The target is an antibiotic biosynthesis monooxygenase from Alphaproteobacteria.

Target sequence: MTAHIIETVTFRLEDGVSKQRFLETVAASTEFIKNRPGFIARRLSCGEDGTWVEHIEWATLEAAQSAAAALPKTESVRPFLDCINGPSAVLRHSVLAVSA

Starting antibody Fv, with VH and VL each numbered sequentially: VH: EVQLQQSGPELVKPGASVKMSCKASGYSLTDSIMHWVKQKPGQGLEWIGYINPENGKTKYNEKFKGKATLTSDKSSSTAYMELSSLTSEDSAVYYCARDPLFDYWGQGTLVTVSA VL: DIVMTQSPATLSVTPGDRVSLSCRASQSYYKSTHWYRQKSHESPRLLIKYTTQLQSGIPSRFSGSGSGSDFTLSINSVEPEDVGVYYCQNRREGTVTFGSGTKLEIK

Co-folded model of the target and the binder:
């Protein structure tokens, strides 16, 4: 039994994209992520400085990597991806050590 | 239904200023960024800039900095563009259009600059 | 800045023809392109969003494709009502750029 993986992505929105407009695009991304093998949980948050944080729990690293590879090929999430400033995005994977 | 209703045509003299309006209905003005686009007769579309009505933030095409000023009024659900120091090069139709898809456009305001 | 160059500048066709309109970005770009048609004396109208998706109410003879720096709008069987000027558009860092335009005419 492998430890769960935490995927963290920090990013900024493209200039000229409002928070409200971005949140409208999130629904399609939620449907995509929920239906991926190995998905456990997602939390999406925004700091006061406009930095967004994705926190996704996966059963395995392979599940996280498979989802990341499929995401840009999924047409329904294109509006969500277009809102994100690609160069600002930083993805990290880590092993879940403590869950409370 | 979403609609963007622009003010009527303007005939103005060189050197003057003109202020036009774009009234939004069918949605809250502060929910979307408003863009402005210039089109000279027989020519293509040229992006002027945008305003975020929620916080007043603007961004301009460098070509229009100092020429165009974008403002908005939440209480009247109206976005405005003022053009200053008018010349014949400013004679055009000016459109407002809603972000992000420009799925709704105003009908255009014709500005004619004539001596 | 990304410059969007459309070709051809003018396309004269017969009803029923299959046509393709090209839009090229000055550098490779992974953001979507949107397409608009402007009929004479009208505001532009959105046809294709996010490179490939048909806007509600637009006939299925219209389609879009492309990625990177090359984007195409196709009309599989042109009808007389399709005359107008077609513009592609994309965005980088909040700056919006329209293509140079392609005028579609019926012979």
């Amino acid at each position: 039994m492998t430890a769960h993986i935490i995927e963290t992505v920090t990013f900024r929105l493209e200039d000229g994209v409002s928070k409200q407009r971005f949140l409208e695009t999130v629904a399609a991304s939620t449907e995509f992520i929920k239906n991926r093998p190995g998905f456990i949980a997602r939390r999406l948050s925004c700091g006061e400085d406009g930095t967004w944080v994705e926190h996704i729990e996966w059963a395995t690293l392979e599940a996280a990597q498979s989802a990341a590879a499929a995401l840009p090929k999924t047409e329904s999430v294109r509006p969500f991806l277009d809102c994100i400033n690609g160069p600002s995005a930083v993805l990290r994977h880590s092993v879940l050590a403590v869950s409370a | 239904e979403v609609q963007l209703q622009q003010s009527g045509p303007e005939l103005v003299k060189p050197g003057a200023s003109v202020k036009m309006s774009c009234k939004a209905s069918g949605y809250s003005l502060t929910d979307s960024i408003m863009h402005w686009v210039k089109q000279k007769p027989g020519q293509g579309l040229e992006w002027i800039g945008y305003i975020n009505p929620e916080n007043g933030k603007t961004k301009y095409n460098e070509k229009f900095k100092g020429k165009a000023t974008l403002t908005s009024d939440k209480s009247s659900s109206t976005a405005y563009m003022e053009l200053s120091s008018l010349t014949s090069e400013d004679s055009a139709v000016y459109y407002c259009a809603r972000d992000p898809l420009f799925d709704y456009w105003g009908q255009g305001t014709l500005v004619t600059v004539s001596a | 800045d990304i410059v969007m160059t459309q070709s051809p500048a003018t396309l004269s066709v017969t009803p029923g023809d299959r046509v393709s309109l090209s839009c090229r970005a000055s550098q490779s770009y992974y953001k979507s392109t949107h397409w608009y048609r402007q009929k004479s004396h009208e505001s532009p109208r959105l046809l294709i969003k996010y490179t490939t998706q048909l806007q509600s109410g637009i006939p299925s003879r219209f389609s879009g494709s492309g990625s990177g720096s090359d984007f195409t709008l196709s009309i599989n069987s042109v009808e007389p009502e399709d005359v107008g000027v077609y513009y592609c558009q994309n965005r980088r860092e909040g700056t919006v750029t329209f293509g140079s335009g392609t005028k579609l005419e019926i012979k």

All structures and binding effects described here are computed by a model rather than measured.

The starting design is our first reference, and mutant 1 makes two replacements in it, VL S32R and VL Y50F. VL Ser32 hydrogen-bonds to target Asp82, while VL Tyr50 rests against target Pro79 and Asp82. The mutant is a far poorer predicted binder, with no reliable placement on the target. Arginine may be too long for the serine's space, or the tyrosine hydroxyl may matter; the pair cannot tell us which.

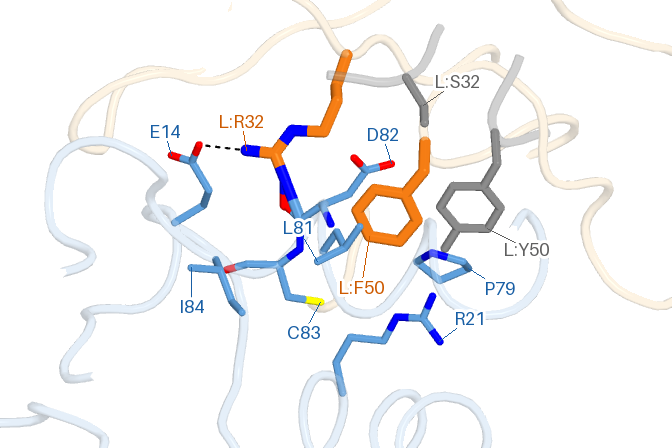
VL S32R and Y50F near target Pro79 and Asp82, with old side chains gray, new ones orange and target residues blue. Throughout, dashed lines are the polar contacts of just the one model drawn; the text counts only contacts that most of the models share.

Mutant 2 reverses a charge with VL E93K. The original glutamate only grazes target Glu14 and Asp15. This mutant scores far below the reference, and the model cannot settle on a complex. A lysine beside acidic residues looks attractive on paper, so the contacts do not explain the loss.

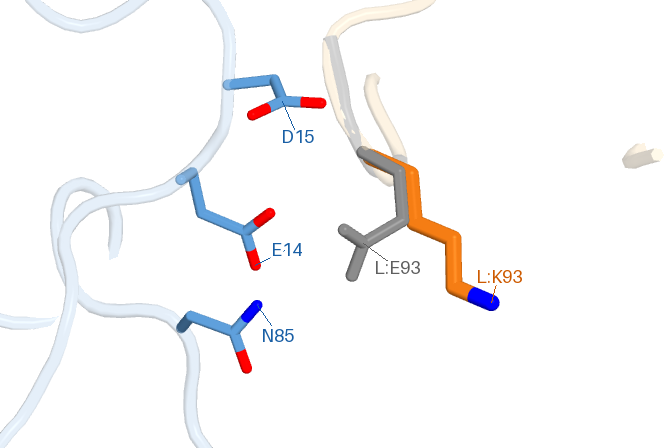
VL E93K beside target Glu14, Asp15 and Asn85.

In mutant 3, VL T52K replaces a threonine that hydrogen-bonds to target Glu75. Predicted binding is much poorer, and no dependable pose emerges. Lysine could in principle pair with the glutamate, but the position probably suits a short hydroxyl side chain better than a long, charged one.

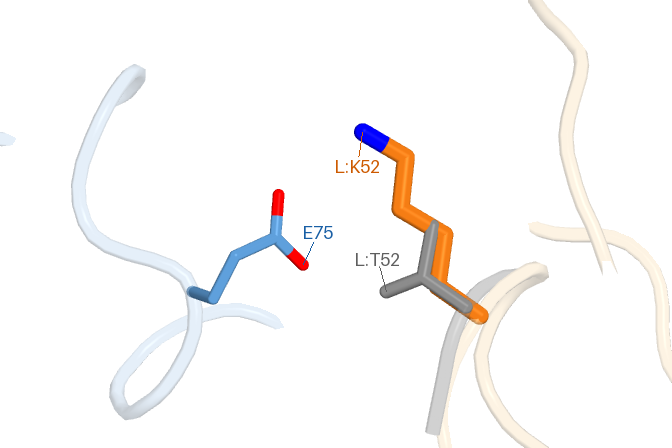
VL T52K next to target Glu75.

Mutant 4 carries VL G94K, at a glycine whose backbone hydrogen-bonds to the backbone of target Asp15. It falls far below the reference, and its position on the target is uncertain. Backbone pairing requires a close approach, so a side chain here may crowd the target or deny the loop a conformation that glycine allows.

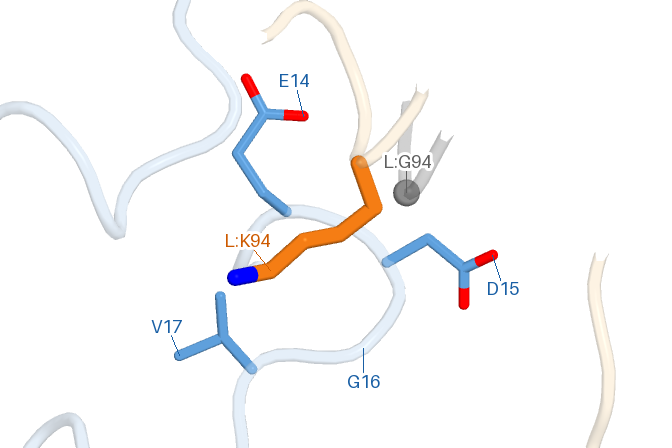
VL G94K by the target loop from Glu14 to Val17.

The replacement in mutant 5 is VL Q53M. The glutamine donates a hydrogen bond to the backbone of target Glu75. The result is a better predicted binder, which becomes the reference. Methionine gives up that bond and lies against target Pro79. A flexible, nonpolar side chain suits the proline ring, and covering it plausibly repays more than the polar contact did.

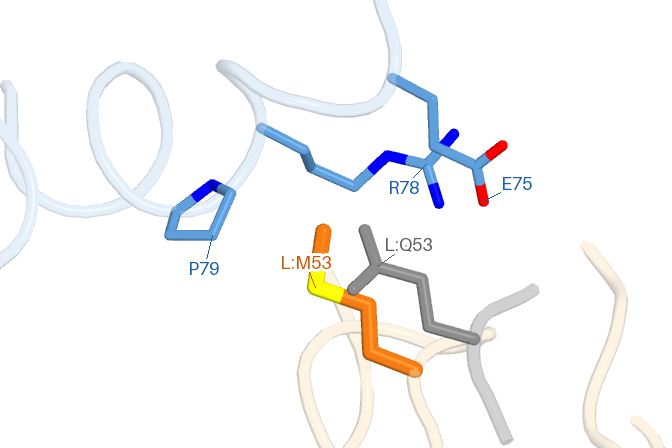
VL Q53M with target Glu75, Arg78 and Pro79.

Mutant 6 combines VH Y50S, VH L101D and VL S32N. VH Tyr50 hydrogen-bonds to target Asp15 and leans on Gly16, VH Leu101 brushes target Arg21, and VL Ser32 bonds to target Asp82 through side chain and backbone contacts. The combination scores far below the reference and yields no trustworthy pose. Losing the aromatic ring or disturbing the bonds to Asp82 could be responsible, as could the added charge.

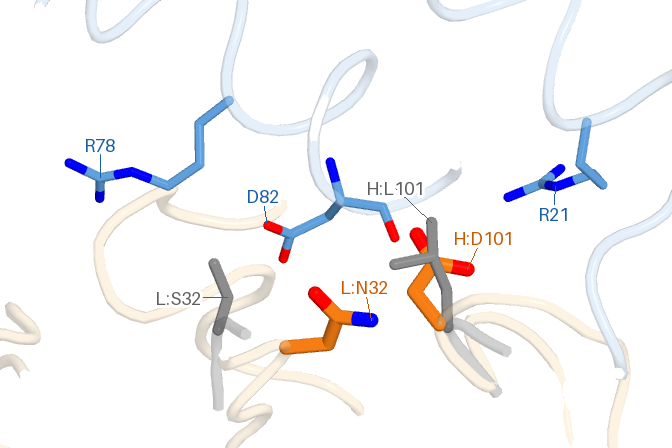
VL S32N and VH L101D, overlaid on the reference pose, with target Arg21, Arg78 and Asp82.

Mutant 7 pairs VH D103S with VL Y50R. In the reference, VH Asp103 forms a salt bridge with target Arg21. VL Tyr50 lies across target Arg78, Pro79 and Asp82, with a backbone hydrogen bond to Arg78. This is a much poorer predicted binder, for which the model finds no convincing arrangement. Removing an acid from Arg21 and bringing a positive charge near Arg78 are both plausible costs.

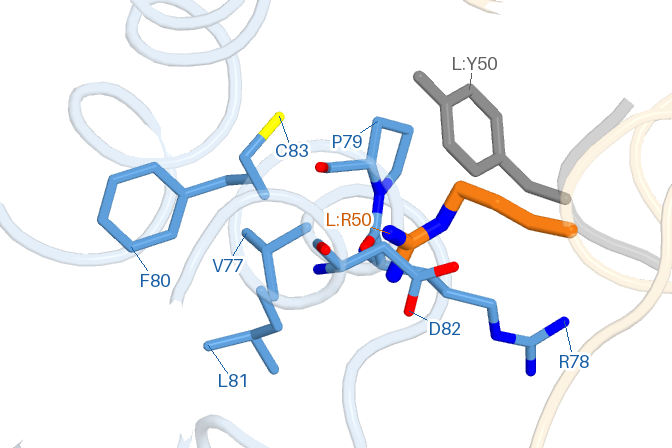
VL Y50R, overlaid on the reference pose, along target residues Val77 to Cys83.

In mutant 8 the replacements are VH D31H, VH K59Y and VL T52K. VH Asp31 contacts target Gln20 and makes a backbone hydrogen bond to Ser18. VH Lys59 forms a salt bridge with target Asp15, and VL Thr52 now bonds to target Glu75 and Arg78. The mutant scores far below the reference, without a well-defined pose. Since VL T52K was damaging alone, it may account for this, and we learn little about the VH replacements.

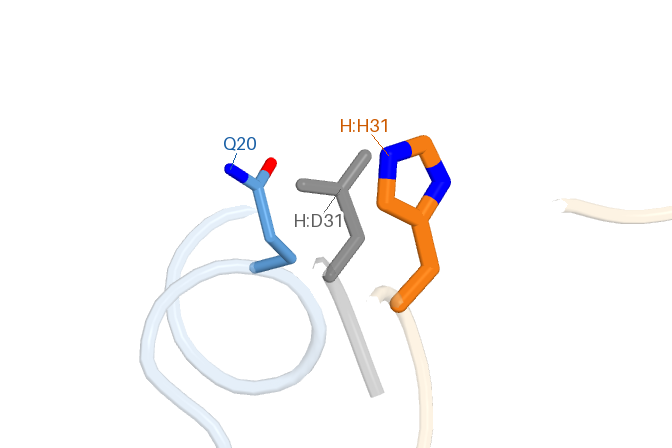
VH D31H beside target Gln20.

Mutant 9 brings together VH S32Y and VL T52S. VH Ser32 scarcely reaches target Ser18 and Arg21, whereas VL Thr52 hydrogen-bonds to target Glu75 and Arg78. The pair scores above the reference and takes its place. The new tyrosine spreads over target Ser18, Gln20 and Arg21 and hydrogen-bonds to Glu24. VL Ser52 retains the bond to Glu75, and VL Met53 gains contact with target Ser76. The tyrosine seems the likelier source of the gain, as it fills a nearly unused site, but neither replacement is tested alone.

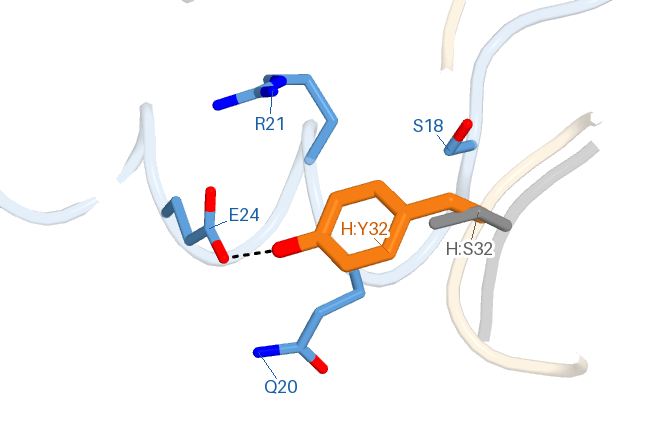
VH S32Y with target Ser18, Gln20, Arg21 and Glu24.

Mutant 10 tests VL S32T with VL Y50S. The serine is hydrogen-bonded to target Asp82, and the tyrosine covers target Pro79 and Asp82 while making its backbone bond to Arg78. Predicted binding drops sharply, and the complex cannot be modelled with confidence. Threonine keeps a hydroxyl but adds a branch, and serine cannot cover the surface that a ring does. Either could loosen the hold around Asp82.

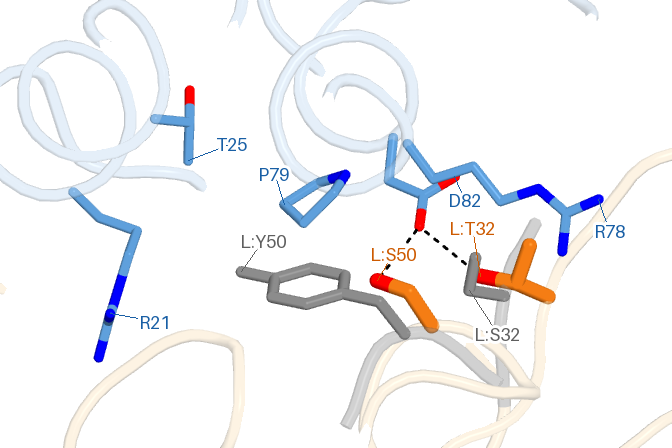
VL Y50S and S32T near target Arg78, Pro79 and Asp82.

For mutant 11, the replacements are VH Y50G and VL E93R. The tyrosine touches target Gly16 and bonds to Asp15, while the glutamate sits at the fringe of target Glu14 and Asp15. This mutant is a far poorer predicted binder and has no reliable pose. Glycine would leave a gap over Gly16, but a positive residue at VL 93 has already proved costly alone, so the two effects cannot be separated.

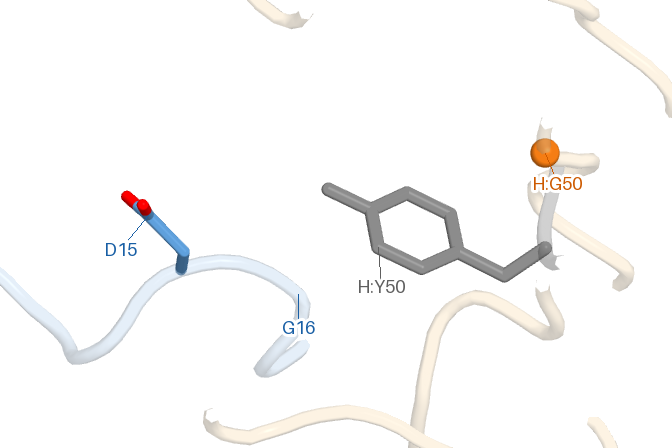
VH Y50G next to target Asp15 and Gly16.

Mutant 12 introduces VH I33Y, VH P100Y and VL Y30R. VH Ile33 lies along target Gly16, Val17 and Ser18, with a backbone hydrogen bond to Ser18. VH Pro100 only skims the same stretch, and VL Tyr30 has no consistent target contact. The mutant is a better predicted binder, so all three replacements enter the reference.

VH Tyr33 covers the same residues as the isoleucine, and VL Arg30 just reaches target Asp82 and Gly86. The clearest change is VH Tyr100, which fits against target Val17, Arg21 and Cys83, while VH Leu101 closes on Arg21. The added packing plausibly explains the gain, though no single replacement can claim it. Notice that the gain comes even though VH Tyr50 and VH Lys59 lose their polar contacts with target Asp15.

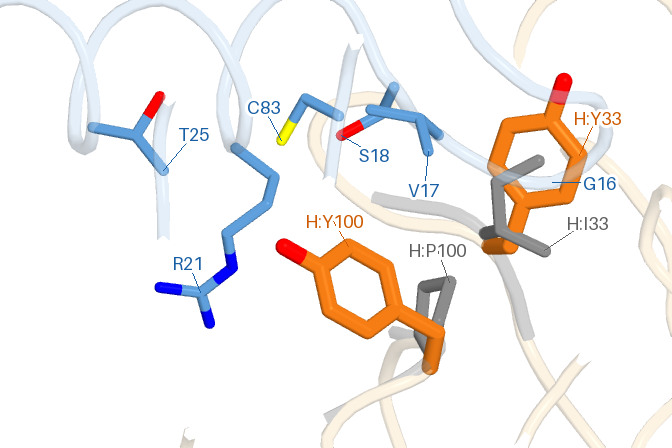
VH I33Y and P100Y with target Gly16, Val17, Ser18, Arg21 and Cys83.

Mutant 13 makes the replacements VH Y32S and VH Y100V. VH Tyr32 covers target Gln20, Arg21 and Glu24, hydrogen-bonding to the last, and VH Tyr100 contacts target Val17, Arg21 and Cys83. The mutant scores below the reference. Serine hardly touches target Ser18, and valine reaches only Arg21. The polar contacts from VH Tyr50 and VH Lys59 to target Asp15 return without making up the difference. This supports the value of the two rings as a pair.

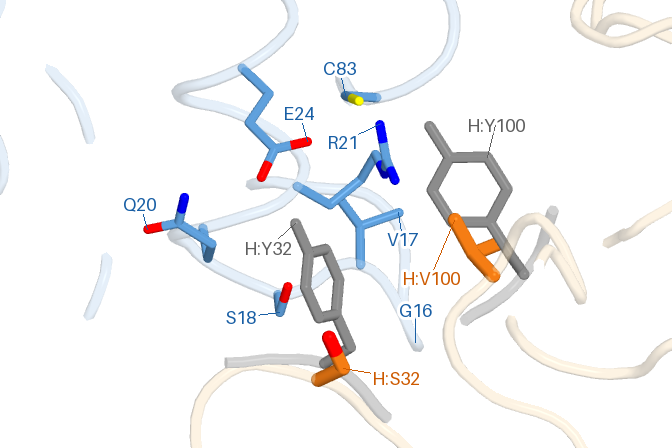
VH Y100V and Y32S with target Val17, Gln20, Arg21, Glu24 and Cys83.

In mutant 14, VH D99Y accompanies VL Y50L. The aspartate lies against target Arg21 and forms a salt bridge with it; the tyrosine covers target Pro79 and Asp82 and makes a backbone bond to Arg78. A much poorer predicted binder results, with no clear placement on the target. Arg21 would lose an acidic partner, and branched leucine may imitate a flat ring badly.

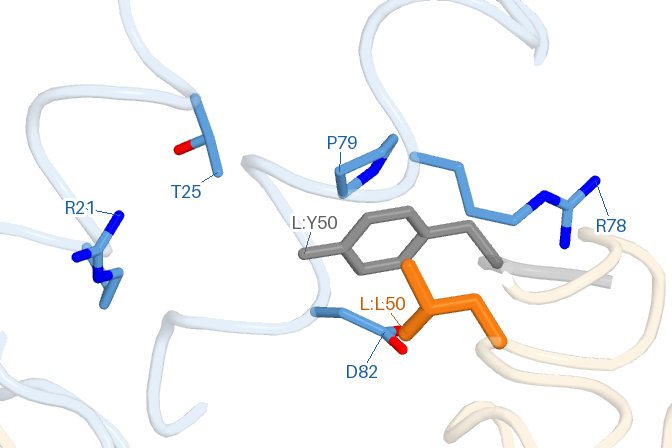
VL Y50L near target Arg78, Pro79 and Asp82.

Mutant 15, VH Y33F, removes the hydroxyl from a ring lying along target Gly16, Val17 and Ser18. It scores about level with the reference, which keeps its tyrosine. Phenylalanine contacts the same residues, suggesting that this position works through packing and gains little from the hydroxyl.

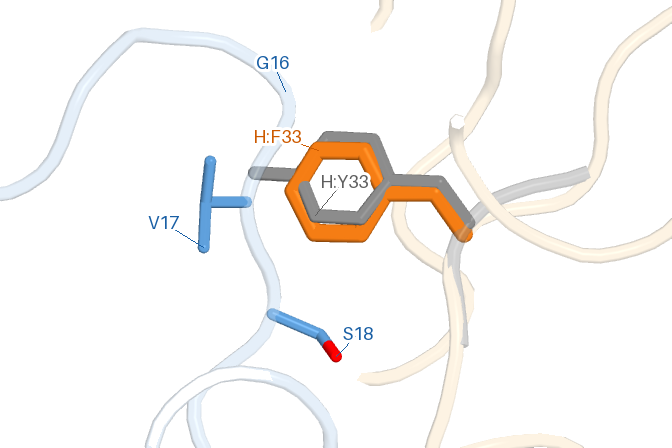
VH Y33F along target Gly16, Val17 and Ser18.

Mutant 16 combines VH D31W, VH D99L and VL K31Y. VH Asp31 contacts target Ser18 and Gln20, and VH Asp99 is paired with target Arg21. VL Lys31 forms a salt bridge with target Glu14 and hydrogen-bonds to the backbone of Asp82 and Ile84. The mutant scores far below the reference and adopts a different pose. There the tryptophan meets target Arg21 and pairs backbone to backbone with Ser18, the leucine lies on Gly16, and the tyrosine finds no steady partner. Lost charge pairing and added bulk may both help displace the antibody.

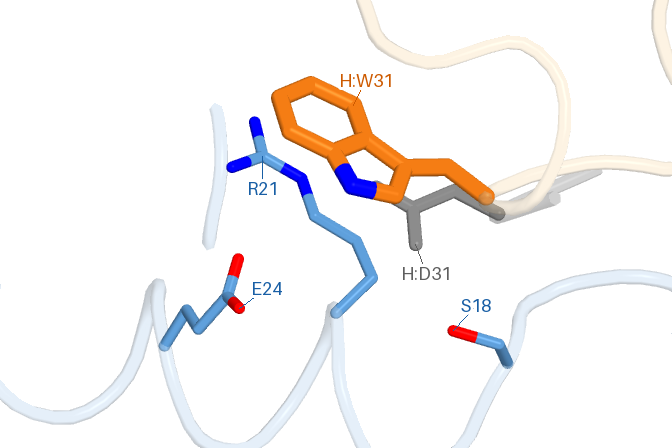
VH D31W with target Ser18, Arg21 and Glu24, with the reference overlaid on the mutant's pose.

Mutant 17 carries VL K31T alone, replacing the lysine that links target Glu14 with the backbone of Asp82 and Ile84. It is about as good a predicted binder as the reference, which stays in place. Threonine merely rests against Asp82. The lysine's bonds apparently add little net benefit, perhaps because water competes well for such groups.

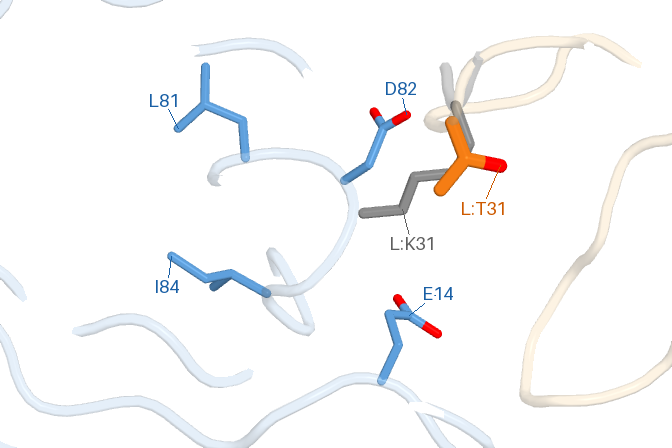
VL K31T with target Glu14, Leu81, Asp82 and Ile84.

Mutant 18 tests VH D31L, at the aspartate that touches target Gln20 and makes a backbone hydrogen bond to Ser18. It scores roughly even with the reference and is not carried forward. Leucine preserves both contacts, so the negative charge seems unnecessary here.

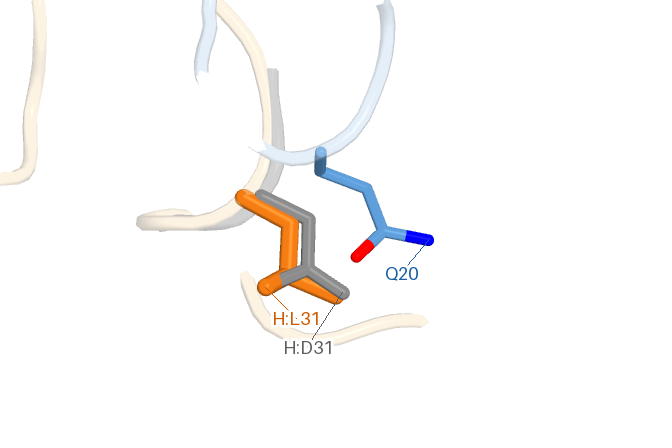
VH D31L beside target Gln20.

The best design overall is mutant 12, a far better predicted binder than the start, with a confidently modelled interface. It carries VH S32Y, I33Y and P100Y together with VL Y30R, T52S and Q53M.

Its sequence: VH: EVQLQQSGPELVKPGASVKMSCKASGYSLTDYYMHWVKQKPGQGLEWIGYINPENGKTKYNEKFKGKATLTSDKSSSTAYMELSSLTSEDSAVYYCARDYLFDYWGQGTLVTVSA VL: DIVMTQSPATLSVTPGDRVSLSCRASQSYRKSTHWYRQKSHESPRLLIKYTSMLQSGIPSRFSGSGSGSDFTLSINSVEPEDVGVYYCQNRREGTVTFGSGTKLEIK

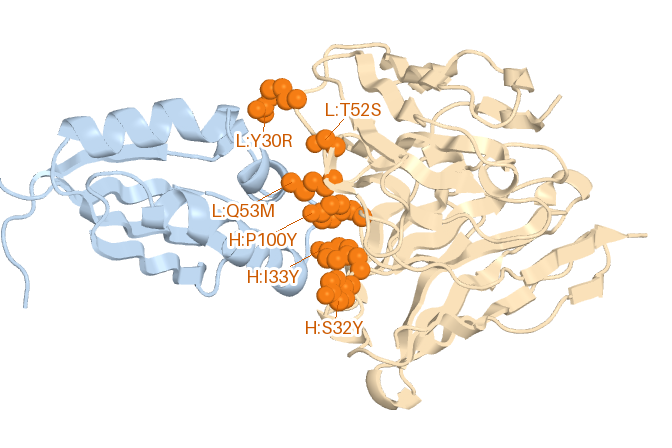
The whole final complex, with the target pale blue, the binder pale orange and side chains that differ from the start as orange spheres.

For this target, the predictions favor aromatic packing from VH over the stretch from Gly16 to Glu24. Tyrosines at VH 32 and VH 100 both meet target Arg21, with the former reaching Glu24 and the latter Val17 and Cys83. VH 33 accepts tyrosine or phenylalanine. The favored design also keeps VH Tyr50 over target Gly16, VH Lys57 paired with Asp15, and VH Asp99 and Asp103 paired with Arg21.

Along target Glu75 to Asp82, the predictions favor a small hydroxyl side chain at VL 52 for Glu75, methionine at VL 53 for Pro79, and retention of VL Tyr50 and VL Ser32 around Asp82. The evidence for those last two, as for VH Tyr50 and the acids at Arg21, comes only from combined replacements. VH 31 tolerates leucine and VL 31 tolerates threonine.

The predictions argue most directly against lysine at VL 52, VL 93 and VL 94, even though acidic target residues lie near each. They favor filling underused space with well-fitting rings and nonpolar side chains over adding charges simply because an opposite charge is close by.